# Shaping a minibinder against an HD domain-containing protein

Our starting design is a helical minibinder of 80 residues, set against an HD domain-containing protein.

Target: MNIDIANVLATMINYEQGCPHRVNHFLKVHSFARIIGEAEGLNSSEQYILEVAAAMHDCGIRASLLKHGYYNGKMQEEEGPAVAEKMMLELGMEEAIRDRVNFLIGHHHTYTNIDGSDYRILVEADFLVNIYEDELSADAIESVKEKYFITKKGREILTSLYQMPNEAGI

Starting binder: QRITREELERLSREELLELYRRAHDEMYARHGHPLGISVSVLRRLSREELVRILREVYDYLRRHPGYEDIARIMEAILRR

Structure prediction before any mutation:
Amino acid sequence: MNIDIANVLATMINYEQGCPHRVNHFLKVHSFARIIGEAEGLNSSEQYILEVAAAMHDCGIRASLLKHGYYNGKMQEEEGPAVAEKMMLELGMEEAIRDRVNFLIGHHHTYTNIDGSDYRILVEADFLVNIYEDELSADAIESVKEKYFITKKGREILTSLYQMPNEAGI
Amino acid sequence: QRITREELERLSREELLELYRRAHDEMYARHGHPLGISVSVLRRLSREELVRILREVYDYLRRHPGYEDIARIMEAILRR
């Protein structure tokens, strides 16, 4: 029996106490990941793993900041799995789920050898949020789309948000 | 020519943020992935914290194989 995703998110909100921007980030990534995963027809196991990974993917940032005063994608991949493993054990998650979630967290800024739809969708969902938070230019958005967006739903969302006129102007 | 601490310290908060945003944008355009700390997070930091973060980012980019191009872009932006 799998712990409810709402409880995973609540655990992550508690873990990220004092940092509303990281909470807002992973809530948005989770929402995009859920939408894309459902639209792309992931089975229930894949969908659950994806949503857990989306909720937890940035859990290495806090450890990286404490150790180095800075973080980047590699540091997150190095620090994240141990942090996630501890939380997933406390939540009673099965080993197979923990192993896949830790793999995804340890690779979520590694864009070669993407080995499954859960991994692909996590990458796309994280980019959708990063495009907004990093205020990417149209050229950078197109580069990311062409290199890393493969799913039909992920590309539809990106195009709708960033490559269509805003008729309201605001 | 390496960016000095004094050069970063002379920049206004807005100039520091824009230097980072442009470097971040070029990282996406050239390498297809984020640089590190998001721009939205940096907007919440003090000017002193921004100087520290930009120093750490620049030092990493200078020394990391494959990212020297982004470090050179940062240098070029600052010297314009």

Every structure and binding effect here is computed, not measured.

On the binder's second helix, Tyr28 lies among the target's Phe127, Asp134, Leu136 and Val144. The following loop runs past target Tyr111, His109 and Tyr71. The third helix meets the target's acidic stretch, Glu133 to Glu135, and the fourth rests on target Tyr70. We compare each variant with the reference, the best design so far.

## 1. A29F + H33E

How does A29F + H33E fare against the starting design? It is predicted to fare far better and becomes the reference. In the second helix, Ala29 offers only a backbone hydrogen bond to target Ser143. Phe29 keeps it, adds another to target Lys147, and covers target Asp139, Ala140 and Ser143. In the loop, Glu33 largely gives up histidine's contact with target Tyr111. The newly covered surface may explain the gain, though the changes arrive together.

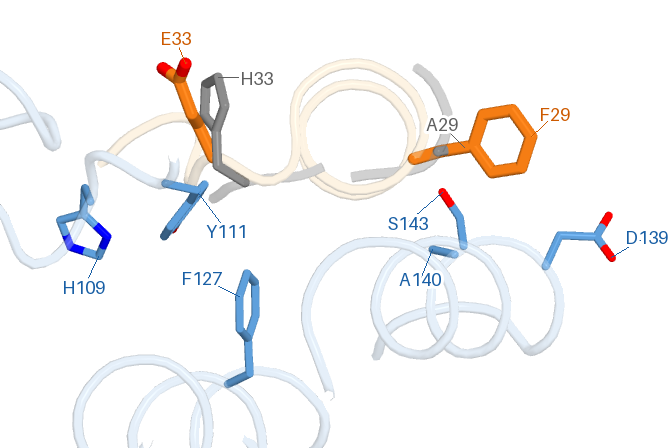
A29F and H33E, old side chains gray and new ones orange, with target Tyr111, Asp139, Ala140 and Ser143 in blue. Dashes in these pictures mark polar contacts in a single prediction; the text counts only contacts that most of the models share.

## 2. D59E + Y60W + I73K

Is D59E + Y60W + I73K a tighter or a looser binder than the reference? Tighter, by prediction, and we carry all three changes forward. In the fourth helix, Tyr60 touches target Asn72, while the larger Trp60 also reaches target Lys74, which now forms a salt bridge with binder Glu33. The indole may help position that lysine. Binder positions 59 and 73 make no lasting contact before or after.

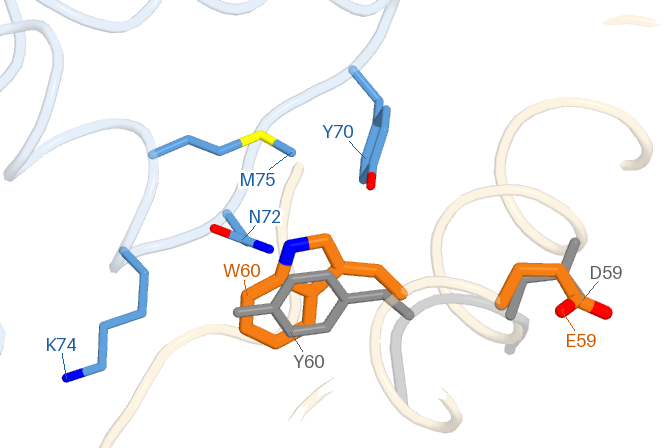
Y60W and D59E, with target Tyr70, Asn72, Lys74 and Met75.

## 3. Y28H + V41Y + W60Y

Suppose we introduce Y28H + V41Y + W60Y. What happens to binding? It is expected to weaken greatly. His28 loses tyrosine's hydrogen bonds to target Asn130 and Asp134. In the third helix, Tyr41 trades target His21 for Leu65 and Tyr71, and Tyr60 lets go of target Asn72 and Lys74. The whole binder shifts, so blame is hard to assign.

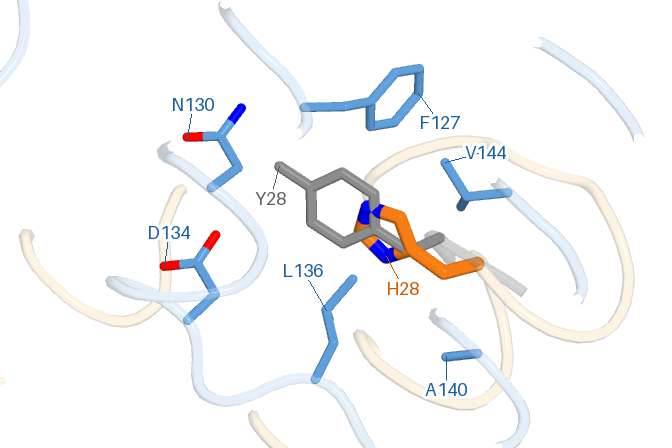
Y28H, with target Phe127, Asn130, Asp134 and Leu136.

## 4. D25L + V39Y + S40E

How does D25L + V39Y + S40E compare with the reference? It is predicted to fare worse. Leu25, in the second helix, touches target Leu136 but cannot make aspartate's hydrogen bonds to target Ser137. Tyr39 keeps valine's contacts, while Glu40 puts a negative charge beside target Glu133. Lost hydrogen bonding and repulsion are both plausible costs.

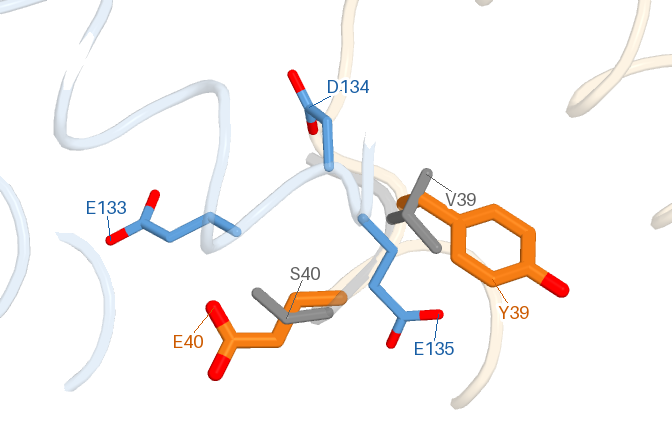
V39Y and S40E, with target Glu133, Asp134 and Glu135.

## 5. D25F + I37R + V39A

Does D25F + I37R + V39A bind more tightly or more loosely? Far more loosely, the prediction says, and the binder finds no reliable placement. In the reference, Asp25 bonds to target Ser137, Ile37 leans on target Tyr71, and Val39 lies against target Asp134 and Glu135. Disturbing these together may leave too little to hold on to.

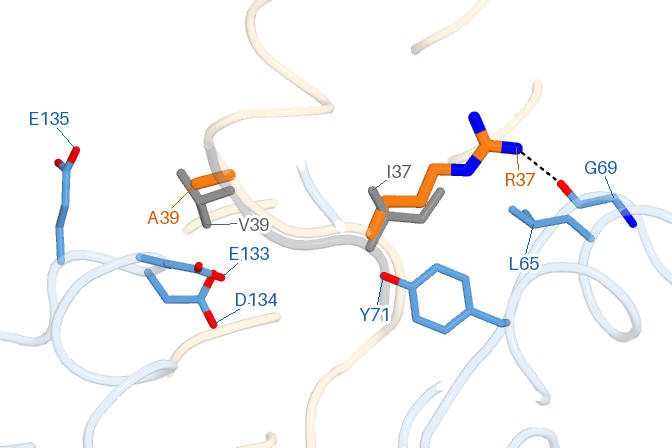
V39A and I37R, with target Tyr71, Asp134 and Glu135.

## 6. D25E + F29R + E33R

What would D25E + F29R + E33R do to binding? We expect a large loss. Glu25 preserves the bonds to target Ser137, but Arg29 no longer covers target Asp139 and Ser143. Arg33 exchanges the salt bridge with target Lys74 for one with target Glu77, and binder His31 loses its backbone bond to target Tyr148. The new contacts apparently do not repay the old.

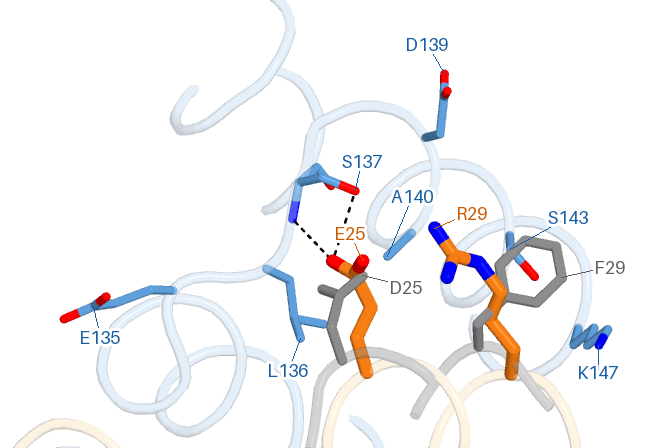
F29R and D25E, with target Ser137, Asp139, Ala140 and Ser143.

## 7. L35H + R44N + Y67W

How does L35H + R44N + Y67W fare? Far worse, by prediction. Leu35 and Tyr67 in the binder's loops and Arg44 in its third helix only graze the target, and their replacements do no more. The damage may be indirect: binder Gly32 loses its backbone bond to target Tyr111, and binder Glu33 its bridge to target Lys74.

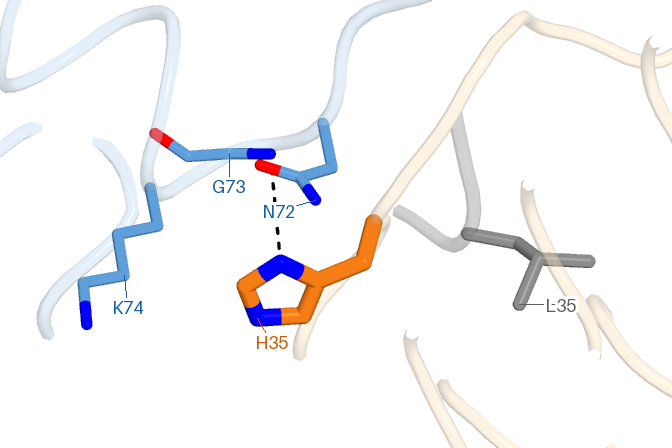
L35H, with target Asn72, Gly73 and Lys74.

## 8. H24R + P34T + G36V

Is H24R + P34T + G36V tighter or looser? It is modelled as much looser, with no trustworthy arrangement to inspect. In the reference, His24 hydrogen-bonds to target Asp134, Pro34 rests on target His109, and Gly36 skims target Tyr71 and Asn72. Proline restricts a backbone and glycine permits unusual turns, so replacing them may reshape the loop.

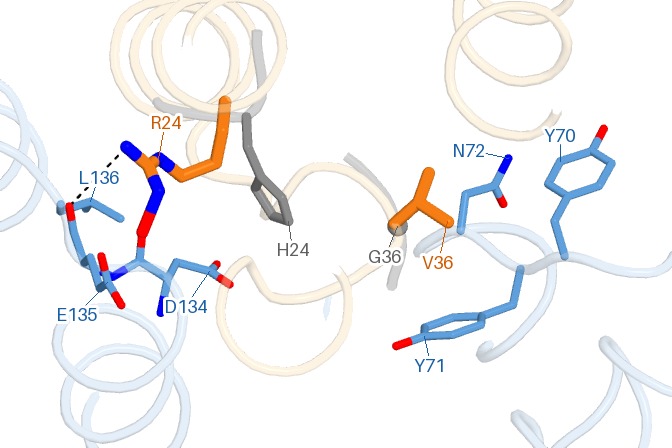
H24R and G36V, with target Tyr71, Asn72 and Asp134.

## 9. P34A + I37H + Y67I

Suppose the binder carries P34A + I37H + Y67I. What follows? Predicted binding falls sharply. His37 still meets target Tyr71, but Ala34 loses proline's contact with target His109, and Ile67 stays clear of the target. Binder Glu33 and Trp60 both release target Lys74, again suggesting that the loop's shape supports neighboring contacts.

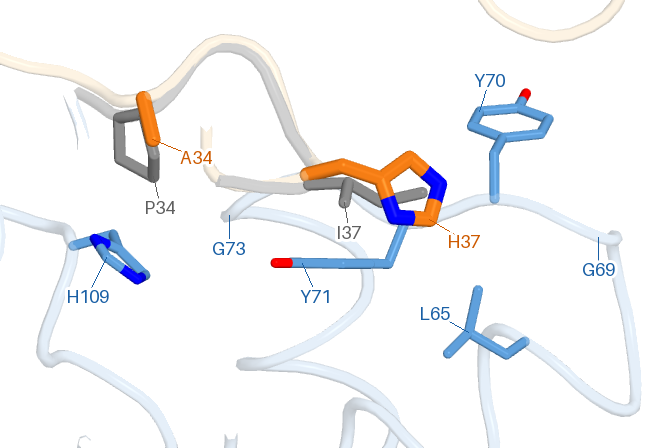
I37H and P34A, with target Tyr70, Tyr71 and His109.

## 10. Y28H + S40H

How does Y28H + S40H measure up? It is predicted to fare about equally, so the reference stands. His28 keeps touching target Phe127, Asp134 and Leu136 but lacks tyrosine's hydrogen bonds. His40 retains serine's backbone bond to target Glu133, adds a bond to target Tyr132, and lies against both and target Glu135. A gain there may offset a loss at position 28.

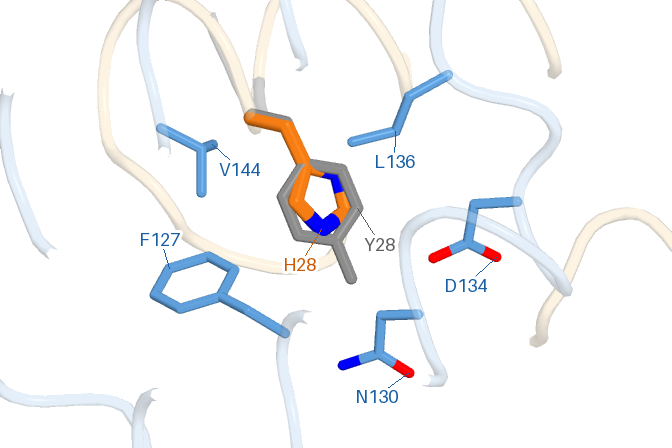
Y28H, with target Phe127, Asp134, Leu136 and Val144.

## 11. I37M + S38E + E56V

Does I37M + S38E + E56V tighten or loosen binding? It loosens predicted binding greatly. Met37 and Val56 preserve the contacts with target Tyr71 and Tyr70, respectively. Where the loop's Ser38 only brushes the surface, Glu38 bonds to target Tyr71 but sits close to target Asp58 and Glu133. Repulsion among these acids is a plausible cause.

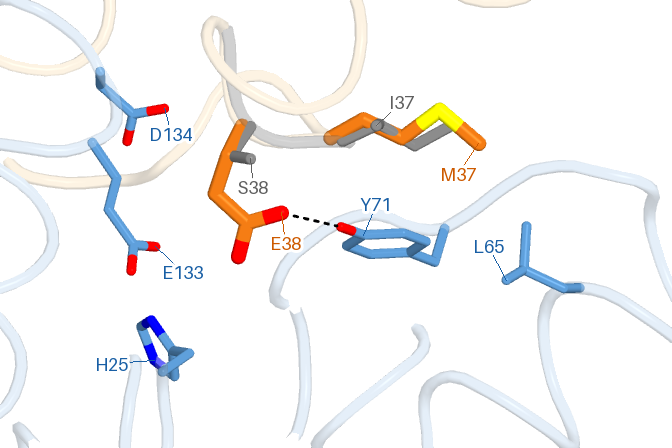
S38E and I37M, with target Tyr71, Glu133 and Asp134.

## 12. R21Y + Y28E + R52E

What happens if we make R21Y + Y28E + R52E? Binding is expected to be far weaker, and no dependable pose emerges. Binder Arg21 is peripheral, but Arg52 bonds to the backbone of target Gly69. Glutamate at 28 would put a charge among the target's hydrophobic Phe127, Leu136 and Val144 and beside its Asp134, probably a poor fit.

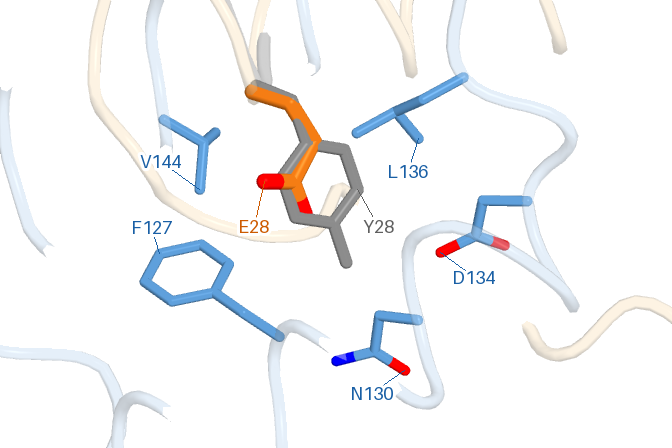
Y28E laid onto the reference's pose, with target Phe127, Asp134, Leu136 and Val144.

## 13. F29R + S38Q

How does F29R + S38Q do against the target? Worse, according to the prediction. Arg29 keeps the backbone bonds to target Ser143 and Lys147, but of the patch phenylalanine covers it retains only target Ala140. Gln38, like serine, makes only glancing contact. Reduced coverage may account for the decline.

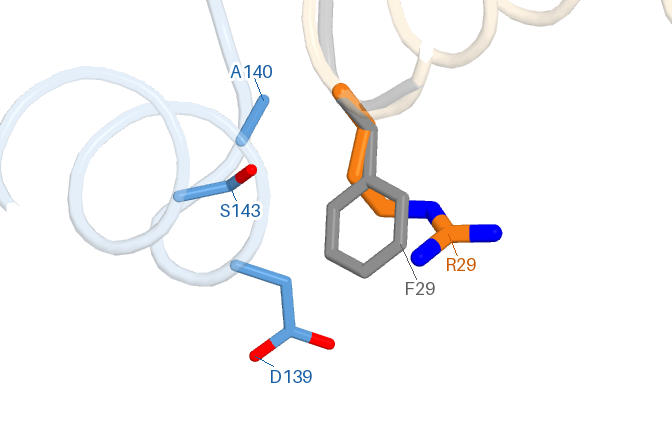
F29R, with target Asp139, Ala140 and Ser143.

## 14. F29S + R44Y

Is F29S + R44Y a tighter or a looser binder? Looser, as modelled. Ser29 keeps the backbone bonds too, but seems too small to cover target Asp139 and Ala140. Tyr44 settles against target His21, which arginine hardly reaches, apparently without making up the difference.

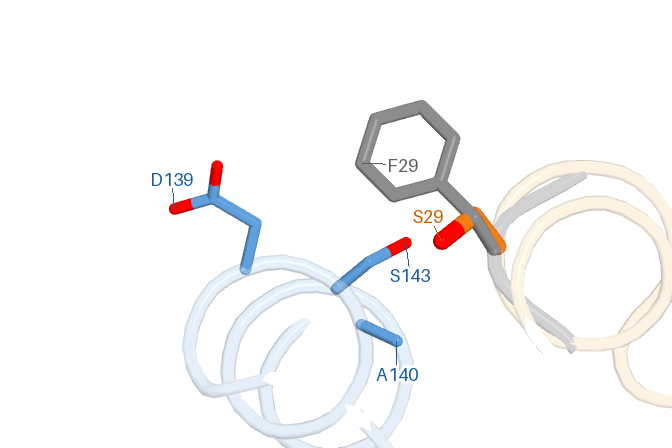
F29S, with target Asp139, Ala140 and Ser143.

## 15. H24N + R44E + E56K

Suppose we introduce H24N + R44E + E56K. What happens to binding? It is predicted to improve, and this variant becomes the reference. Asn24 keeps histidine's hydrogen bond to target Asp134, and Glu44 has no lasting contact. Lys56 still rests on target Tyr70 and adds a hydrogen bond to the backbone of target His68. Lysine can donate to a carbonyl where glutamate cannot, which may contribute, though no variant tests it alone.

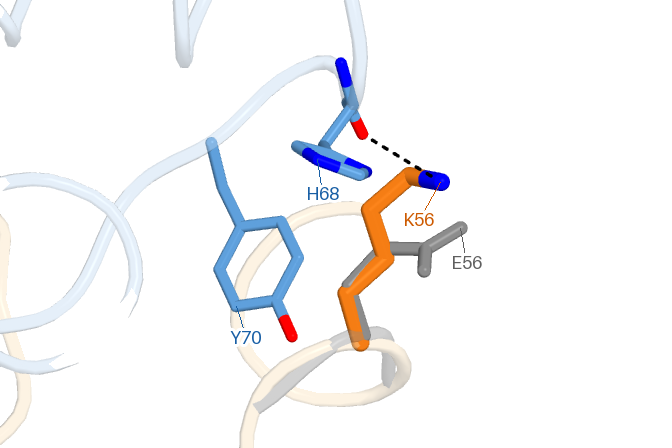
E56K, with target His68 and Tyr70.

## 16. F29D + G32E + L35E

How does F29D + G32E + L35E fare against this reference? Far worse, by prediction. Asp29 keeps only the backbone bond to target Lys147, and Glu32 loses glycine's bond to target Tyr111. Glu35 gains contact with target Asn72, but binder Pro34 leaves target His109. An uncovered patch and a disturbed loop could both contribute.

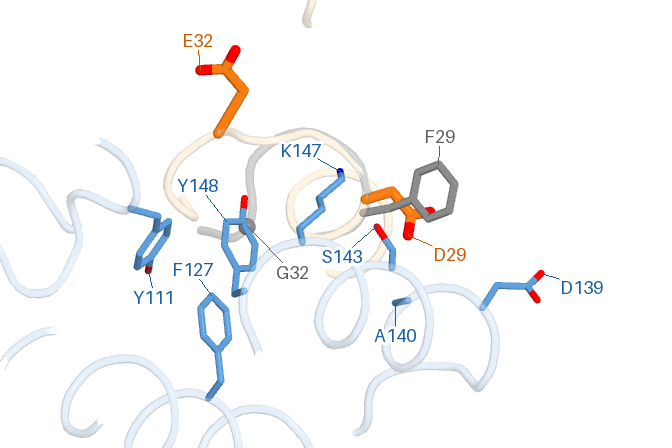
F29D and G32E, with target Tyr111, Asp139, Lys147 and Tyr148.

## 17. F29K + E68L

Is F29K + E68L tighter or looser? Neither: predicted affinity roughly matches the reference, which we keep. Lys29 lies on target Asp139 and Ala140, so its long chain may stand in for the ring. Position 68, in the binder's fifth helix, stays off the target. Binder His31 and Gly32 lose their backbone bonds to the target, and the contacts do not explain why this costs so little.

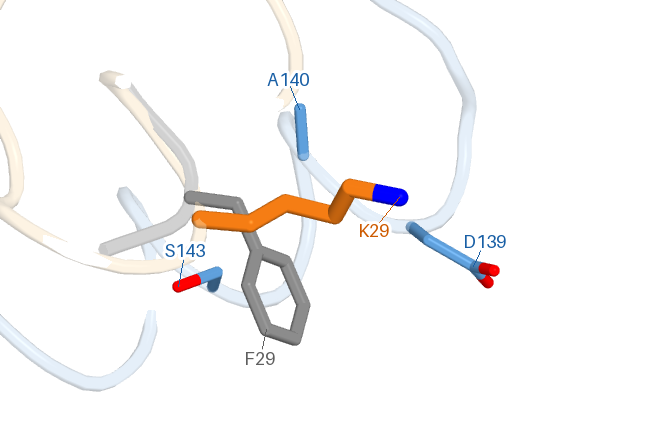
F29K, with target Asp139, Ala140 and Ser143.

## What this target wants

The best design comes from variant 15. It carries A29F + H33E, D59E + Y60W + I73K and H24N + R44E + E56K, and is predicted to bind far better than the start.

Final binder: QRITREELERLSREELLELYRRANDEMYFRHGEPLGISVSVLRELSREELVRILRKVYEWLRRHPGYEDIARKMEAILRR

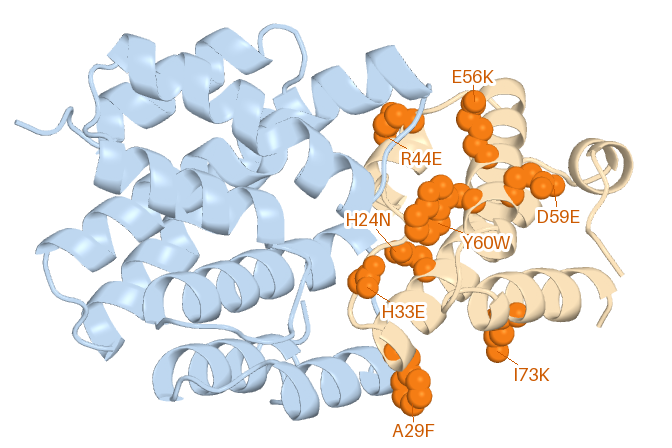
The final complex, target pale blue and binder pale orange, with side chains that differ from the start as orange spheres.

Since every variant combines changes, lessons about single positions are inferences. On the binder's second helix, the predictions favor hydrogen-bonding side chains at 24 and 25, facing target Asp134 and Ser137, and a ring at 28, where tyrosine combines hydrophobic contact with hydrogen bonding. Position 29 should cover both target Asp139 and Ala140, as phenylalanine and lysine do.

In the binder's loop, they favor keeping Gly32, Pro34, Gly36 and Ile37, with Glu33 paired to target Lys74. Binder Val39 and Ser40 hold the acidic stretch through backbone bonds. On the fourth helix, Lys56 and Trp60 bring a long hydrogen-bond donor and a broad ring to the surface around target Tyr70.

The predictions disfavor acids at binder positions 28, 29, 38 and 40, all near the target's own acids, along with small side chains or arginine at 29 and loop changes that pull binder Glu33 away from target Lys74.